The site on this target, a UbiC transcription regulator-associated domain-containing protein from Actinomycetes, poses a twofold chemical problem. The exposed edge of a β-strand offers backbone groups that need hydrogen-bond partners, while the leucine-rich sheet face beside it calls for a nonpolar cover. All structures and outcomes described here are computed, and none is measured at the bench.

Target sequence: MVFIERLRYLGDLPLSLDLTYLVPDIGTEVLGHALESEDVFPLIEQVSGQPLGSASLALEAIPADPHTAATLQLPDGAALLMLERLTSLDDGRPVDLEYIRMRGDRITMRGSLTRSST

Starting minibinder, 84 residues: HKNKLKKASLIARFPVGKEGPTPEQRKRIEELAEEIRQKAKEAGIKLDLDVEYVISDEPVPAEYPELLEKALRAVLQEIIDFFN

Modelled complex:
């Protein structure tokens, strides 16, 4: 597995700490890209030559451990949303496992803010 | 628009005290789950949504249920955006 850890921002605010595990053939190619500025999903489609097809998600609220709290600029024990996501290609091959620790106080303020419908 | 069948599965884990969810919590969460399933269907997504109640050995912070409900709506929107 190829492991990537990214700190995601909204402006200057650290929004989430994302841990990504990719299958080796895809992950090796993805590492050749500018990961700090590119979304992983389009890269997976680009390097695999196949569209993404399905996802399995688990959602949970947890208290922040000290490291995550410091990284996201939150008080110790602040509410985090943990999103586990397993993503498969259109042919059913699981290729991407992510653990996303998102600050909880931002969800209340954002609602659907993160994405616009086009 | 896309013609392909799209599918996702989602488990939402709600921490509860040793007595489990109250009838009011259960009803509210089940109504939310049905709303989420209907919105996924309208977006053309085959969503398998499970709600789990997880017994916590420690007191559950009062803000957690409401936070999870809001997060569940946001995650649905992310799933919709993922397939479109």

In the starting design, binder strand 1 pairs through Ser9, Ile11 and Arg13 with the backbone of target Ala55, Leu57 and Leu59. Binder helix 2, from Tyr64 to Phe83, lies across the neighbouring face. Each mutant is made from the incumbent, the best design so far, and its swaps are carried forward only if it replaces that design.

## Mutant 1

As a result of R26K, E69K and E78D, predicted affinity increases, and this mutant becomes the incumbent. Binder positions 26 and 69 make no steady target contact before or after. On helix 2, the shorter Asp78 keeps the salt bridge to target Arg85 and adds contact with Met109. Binder Lys4 loses its salt bridge to target Asp90, and binder Leu67 leaves target Leu81. Asp78 is a plausible contributor, but its effect is not isolated.

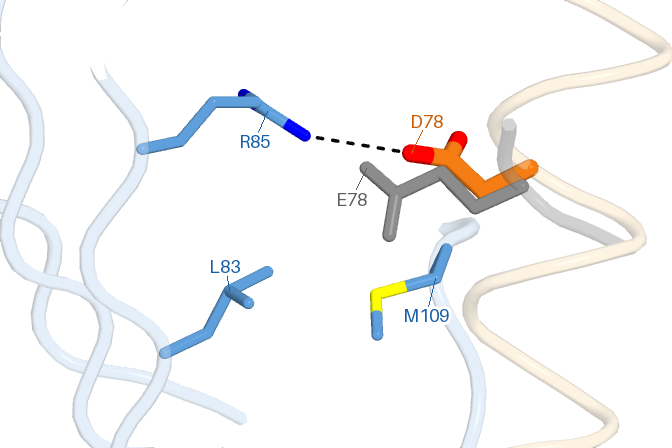
E78D beside target Leu83, Arg85 and Met109, with the old side chain in gray, the new one in orange and target residues in blue. The close-ups each come from a single predicted structure, whose polar contacts are dashed; some don't hold up in repeat predictions, and the text doesn't count them.

## Mutant 2

The combination of I11N, A71D and D78E is a large predicted regression from the incumbent. No reliable binding arrangement emerges. In the incumbent, binder Ile11 pairs with the target strand and binder Ala71 rests against target Leu59 and Leu81, where burying a carboxylate would probably be costly. Asparagine also favors strands less than isoleucine does, and D78E undoes an earlier swap, so the blame cannot be assigned.

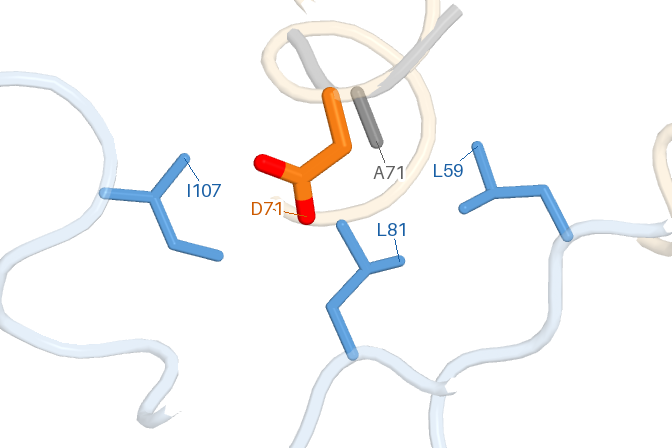
A71D with target Leu59, Leu81 and Ile107.

## Mutant 3

Set against the incumbent, the I11V, D81Y mutant shows far inferior modelled binding. Its placement on the target is uncertain. Valine should be able to keep the backbone hydrogen bonds of binder Ile11, whereas tyrosine cannot reproduce the salt bridge from binder Asp81 to target Arg110. Chemistry thus makes D81Y the likelier cause.

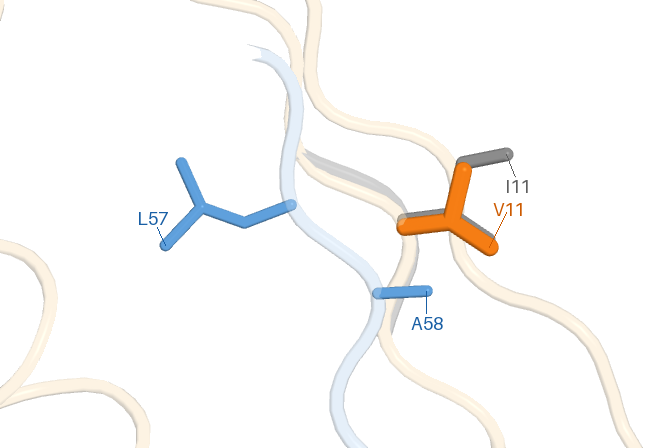
I11V next to target Leu57 and Ala58.

## Mutant 4

Versus the incumbent, the K7S, A8S, S9K mutant is predicted to be the weaker binder. On binder strand 1, Lys9 keeps the contacts of Ser9, and position 8 still only grazes the target, but Ser7 loses the backbone hydrogen bond to target Ala55. Although binder Tyr64 gains target Pro63, binder Ala71, Val75 and Ile79 lose their packing against target Leu59, Leu83 and Leu57, respectively. Altering the strand appears to unsettle the helix too.

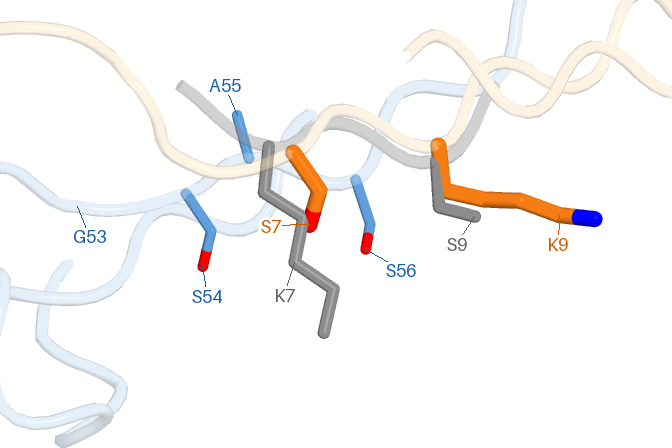
S9K and K7S along target Gly53, Ser54, Ala55 and Ser56.

## Mutant 5

Together, A8L and D81E are predicted to make the design bind much worse. The complex is too uncertain to show new contacts. Binder Ala8 lies just within reach of target Ala55 and Leu57, and leucine may be too bulky there. Glutamate keeps the charge that binder Asp81 presents to target Arg110, though at a greater length. Either swap could be responsible.

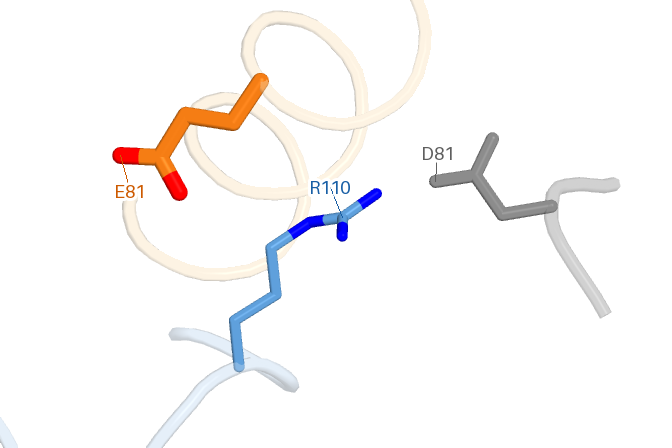
D81E near target Arg110, with the mutant laid onto the earlier design's pose.

## Mutant 6

Relative to the incumbent, Y64I and A71V give a far poorer predicted binder. It finds no dependable seat on the target. Binder Tyr64 had covered target Ala61, Ile62 and Ala79 and hydrogen-bonded to the Ile62 backbone, and isoleucine offers neither ring nor hydroxyl. Valine at binder position 71 may also crowd target Leu59 and Leu81.

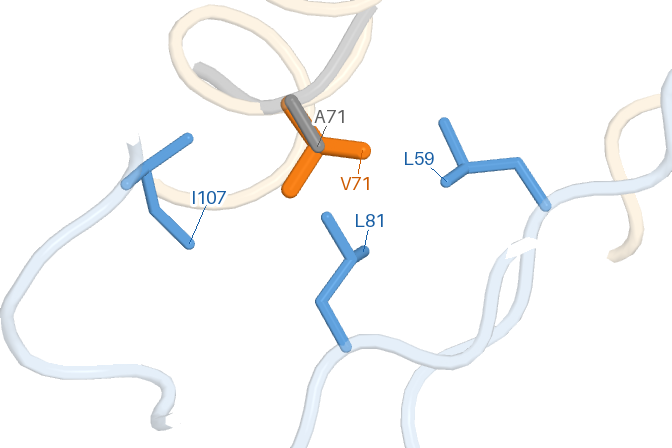
A71V, superimposed on the earlier design's pose, with target Leu59, Leu81 and Ile107.

## Mutant 7

With I11V and K46D, computed affinity rises, and both swaps pass into a new incumbent. Binder Val11 keeps the backbone pairing with target Leu57 and Leu59 and now sits against Ala58. Binder Ser9 trades packing for a hydrogen bond with target Ser56, and binder Arg13 gains a salt bridge to target Glu60. Position 46, on binder strand 2, has no lasting target contact, yet cannot be denied a share of the credit. That valine is accommodated here points further toward D81Y in mutant 3.

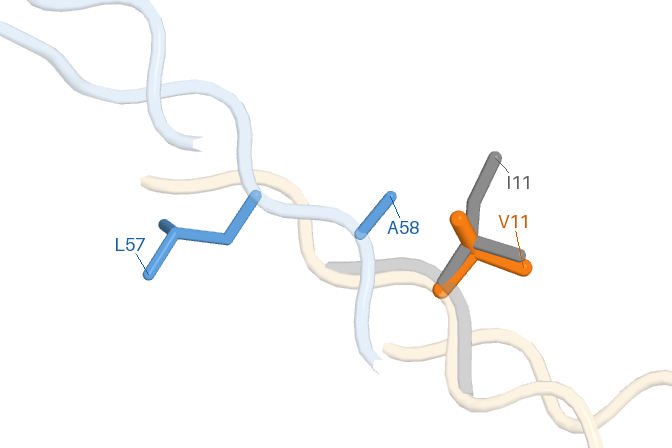
I11V alongside target Leu57 and Ala58.

## Mutant 8

The A8K, R13I, Y64N mutant marks a steep predicted decline from the incumbent. Its binding mode is unresolved. R13I removes the charge that pairs with target Glu60, Y64N removes the ring lying over target Ala61, Ile62 and Ala79, and A8K puts a long, charged side chain in place of a methyl group. Any of these could contribute.

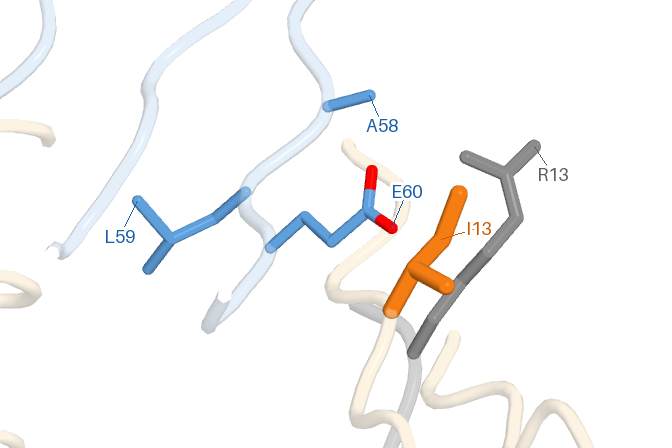
R13I with target Ala58, Leu59 and Glu60.

## Mutant 9

When the A8L, E63D mutant is compared with the incumbent, its predicted binding is far inferior. No trustworthy complex forms. Binder Glu63 only brushes target Ala79, and aspartate preserves its charge, so suspicion falls on A8L, shared with mutant 5. The slight target contacts of binder Ala8 do not explain such a loss, but leucine might disturb the binder's own packing.

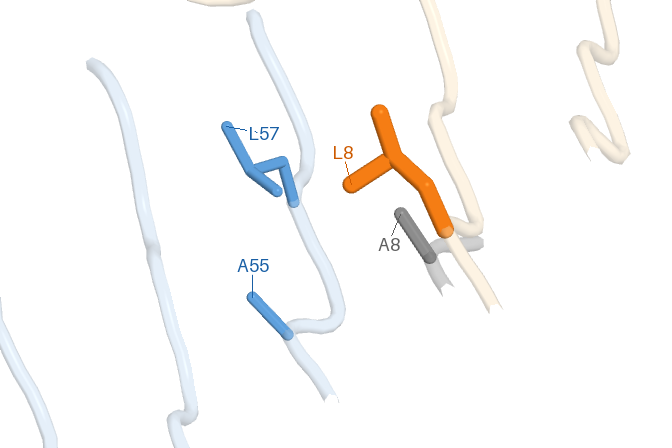
A8L beside target Ala55 and Leu57.

## Mutant 10

Against the incumbent, the A8F, R13W, L68H mutant is expected to be much the weaker binder. It cannot be placed with confidence. Binder Leu68 had nestled against target Leu59, Glu60 and Ala61, a spot probably less suited to polar histidine. The other swaps enlarge binder position 8 and give up the salt bridge to target Glu60, leaving several possible causes.

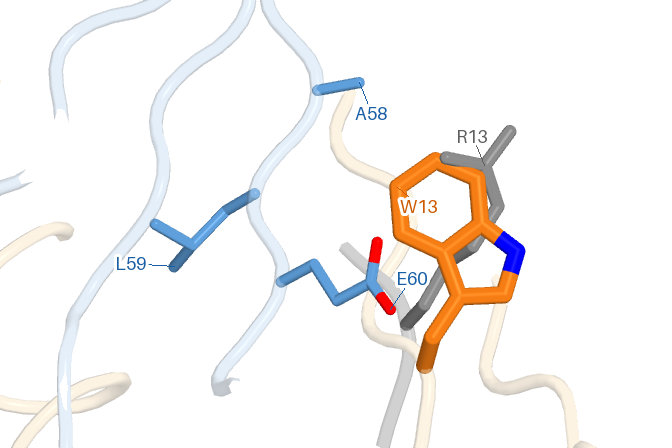
R13W near target Ala58, Leu59 and Glu60.

## Mutant 11

A71I alone makes the design bind far worse in the prediction. No well-defined interface remains, and here the loss belongs to a single swap. The methyl group of binder Ala71 already meets target Leu59 and Leu81, so a larger, β-branched side chain probably props the helix away from the sheet. Being hydrophobic is not enough at this position.

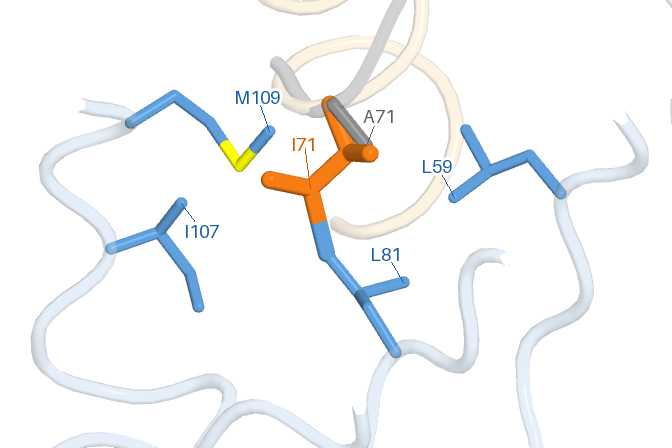
A71I with target Leu59, Leu81, Ile107 and Met109.

## Mutant 12

Relative to the incumbent, L67M and A71V yield a much poorer modelled binder. Its orientation is unsettled. Binder Leu67 had lain against target Gly104 and Ile107, and flexible methionine may fit there less well. However, A71V also appears in mutant 6, and its resemblance to A71I makes crowding at binder position 71 the simpler inference.

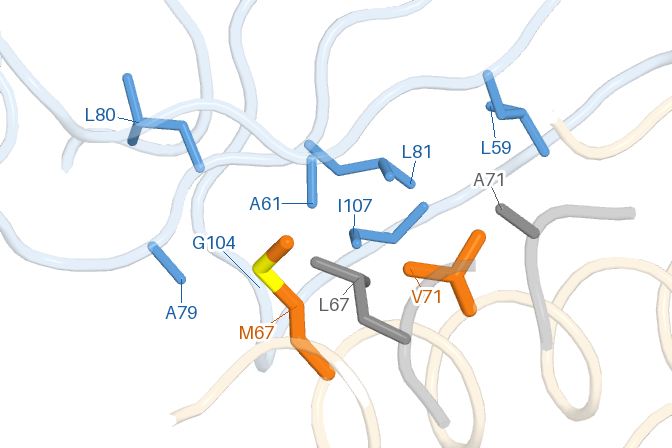
L67M and A71V among target Leu59, Leu81, Gly104 and Ile107.

## Mutant 13

As a result of A71G, predicted affinity increases, and the mutant takes over as incumbent. Binder Gly71 scarcely reaches target Leu59 and Leu81, but binder Leu68 now packs against target Leu81. Removing the methyl group may let the helix settle closer, repaying glycine's usual cost to helix stability. The salt bridge from binder Arg13 to target Glu60 disappears, which suggests that it is dispensable.

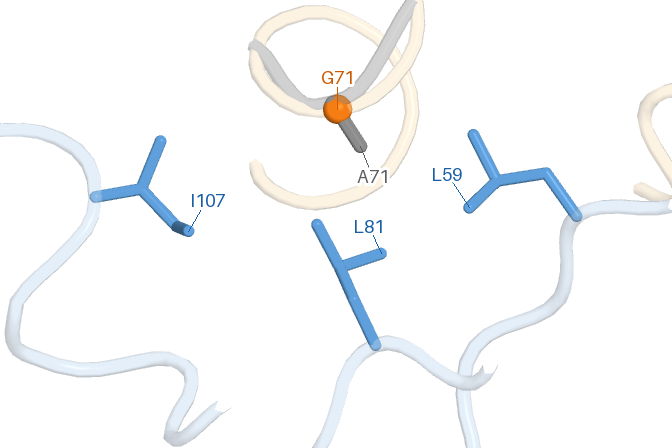
A71G opposite target Leu59, Leu81 and Ile107.

## Mutant 14

E30D brings essentially no predicted change from the incumbent and is not kept. Binder position 30 lies on helix 1, and neither acid holds a contact with the target. A neutral result is reasonable for a swap that conserves charge away from the interface.

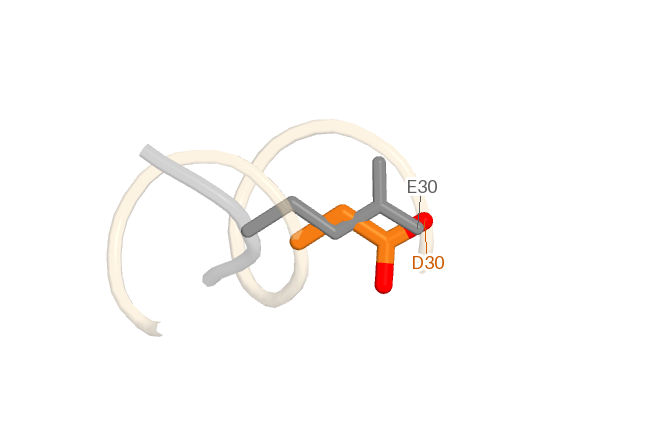
E30D, with no target residue close enough to be drawn.

## Mutant 15

Set against the incumbent, the A8Y, I79M mutant has far inferior computed binding. Its contacts cannot be read reliably. Methionine may fit target Leu57 less well than binder Ile79 does, while tyrosine again enlarges binder position 8. Every replacement of Ala8 so far accompanies a loss, although always with other swaps.

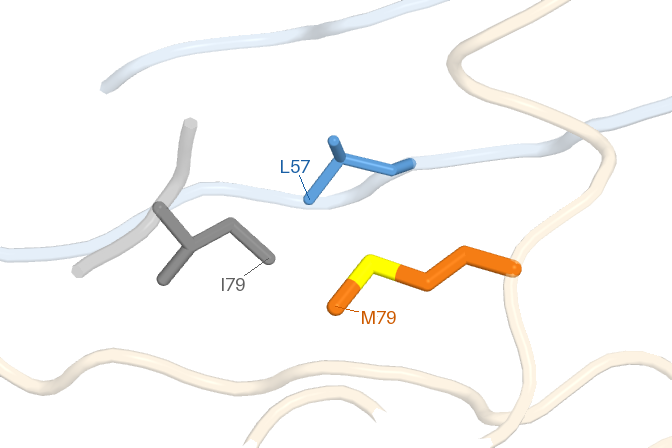
I79M beside target Leu57, with the mutant overlaid on the earlier design's pose.

## Mutant 16

Versus the incumbent, Y64E is predicted to give a far weaker binder. No convincing docked arrangement is found. The broad ring of binder Tyr64 covers target Ala61, Ile62 and Ala79, whereas glutamate would bring less surface and a charge to this nonpolar patch. This isolated swap suggests that losing the ring also matters in mutants 6 and 8.

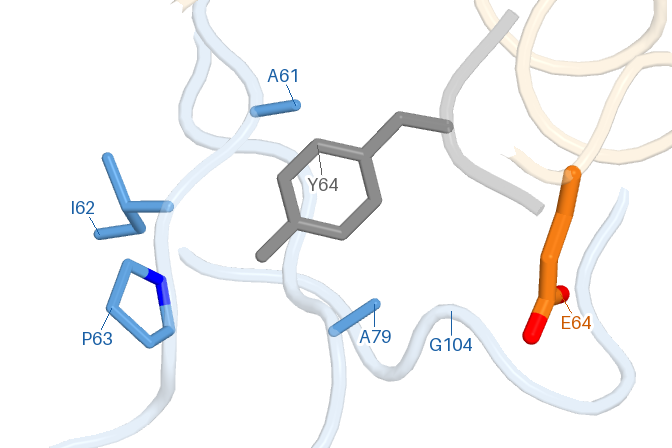
Y64E with target Ala61, Ile62, Pro63 and Ala79.

## Mutant 17

Combined, K7I, L68G and G71A are expected to make the design bind much worse. The bound geometry is left in doubt. L68G deletes the side chain that spans target Leu59, Glu60, Ala61 and Leu81, and G71A reverses a favorable swap. Earlier incumbents dock well with Ala71, so L68G is the stronger suspect, although K7I could disturb backbone pairing with target Gly53 and Ala55.

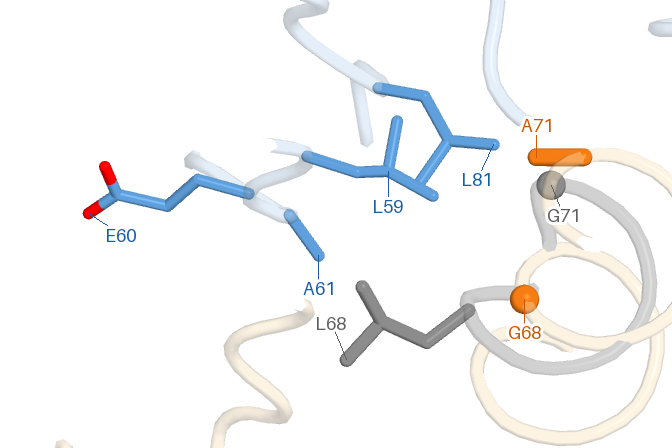
L68G and G71A facing target Leu59, Glu60, Ala61 and Leu81.

## Mutant 18

Relative to the incumbent, S9D and L67H produce a far poorer predicted binder. It adopts no clear position on the target. Binder Ser9 had paired with the backbone of target Ala55 and Leu57 and hydrogen-bonded to Ser56, and aspartate is a poor strand former. Histidine would add polarity where binder Leu67 meets target Leu81, Gly104 and Ile107. Their effects cannot be separated.

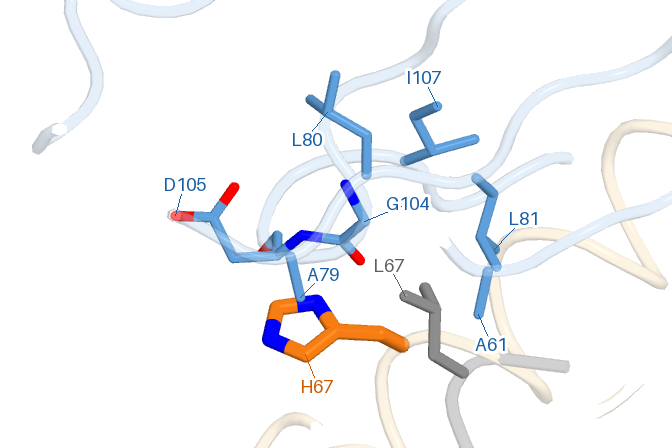
L67H near target Leu81, Gly104 and Ile107.

## Mutant 19

With K7Y and F82W, predicted affinity roughly holds, and the incumbent stays. Binder Tyr7 keeps the backbone bond to target Ala55, loses that to Gly53 and leans on Ser54. Binder Trp82 remains on target Phe41, exchanging contact with Asp39 for Pro42 and Leu52. This end of the interface appears to have room for larger rings, without net benefit from this pair.

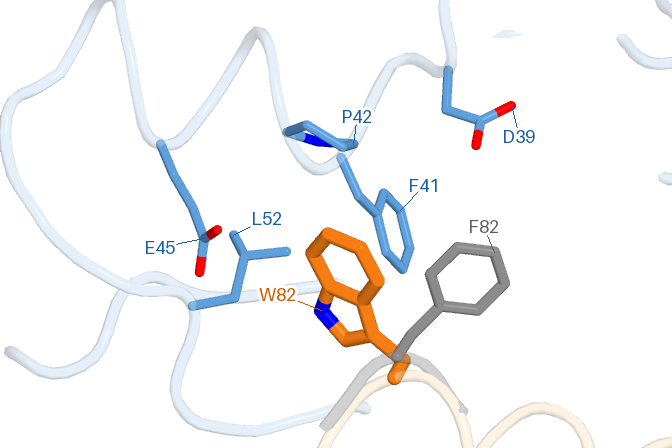
F82W with target Asp39, Phe41, Pro42 and Leu52.

## The resulting design

The best design overall is mutant 13, which carries I11V, R26K, K46D, E69K, A71G and E78D. It is predicted to bind far better than the starting design, and its interface is modelled with confidence.

Final sequence: HKNKLKKASLVARFPVGKEGPTPEQKKRIEELAEEIRQKAKEAGIDLDLDVEYVISDEPVPAEYPELLKKGLRAVLQDIIDFFN

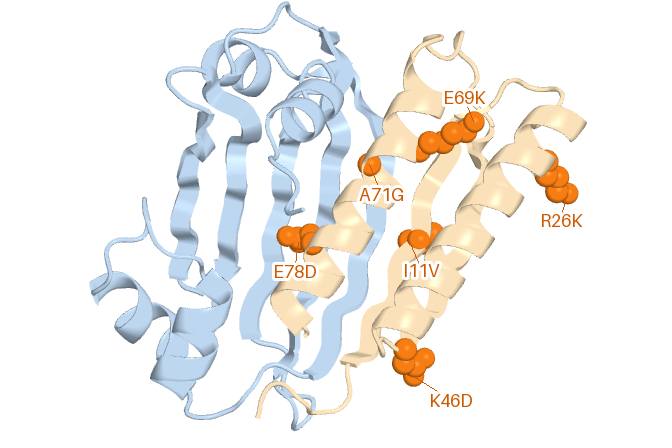
The whole final complex, with the target in pale blue, the binder in pale orange and side chains that differ from the start as orange spheres.

## What the target wants

The predictions favor a binder strand whose positions 7, 9, 11 and 13 pair with the target backbone from Gly53 to Leu59. Serine at binder position 9 adds a hydrogen bond to target Ser56, and strand-forming valine at 11 rests on target Ala58. Alanine appears safest at binder position 8, although no swap there is tested alone.

On the binder helix, the predictions favor tyrosine at 64, leucines at 67 and 68, and the smallest possible residue at 71, where glycine outdoes alanine. Binder Leu72, Val75, Ile79, Phe82 and Phe83 extend the nonpolar cover. At the margin, binder Asp78 pairs with target Arg85, and binder Asp81 seems worth retaining.

The clearest things to avoid, each shown by a single swap, are bulk at binder position 71 and an acid in place of Tyr64. Combined swaps argue more tentatively against enlarging binder Ala8, placing polar residues at 67 or 68, or removing the Leu68 side chain.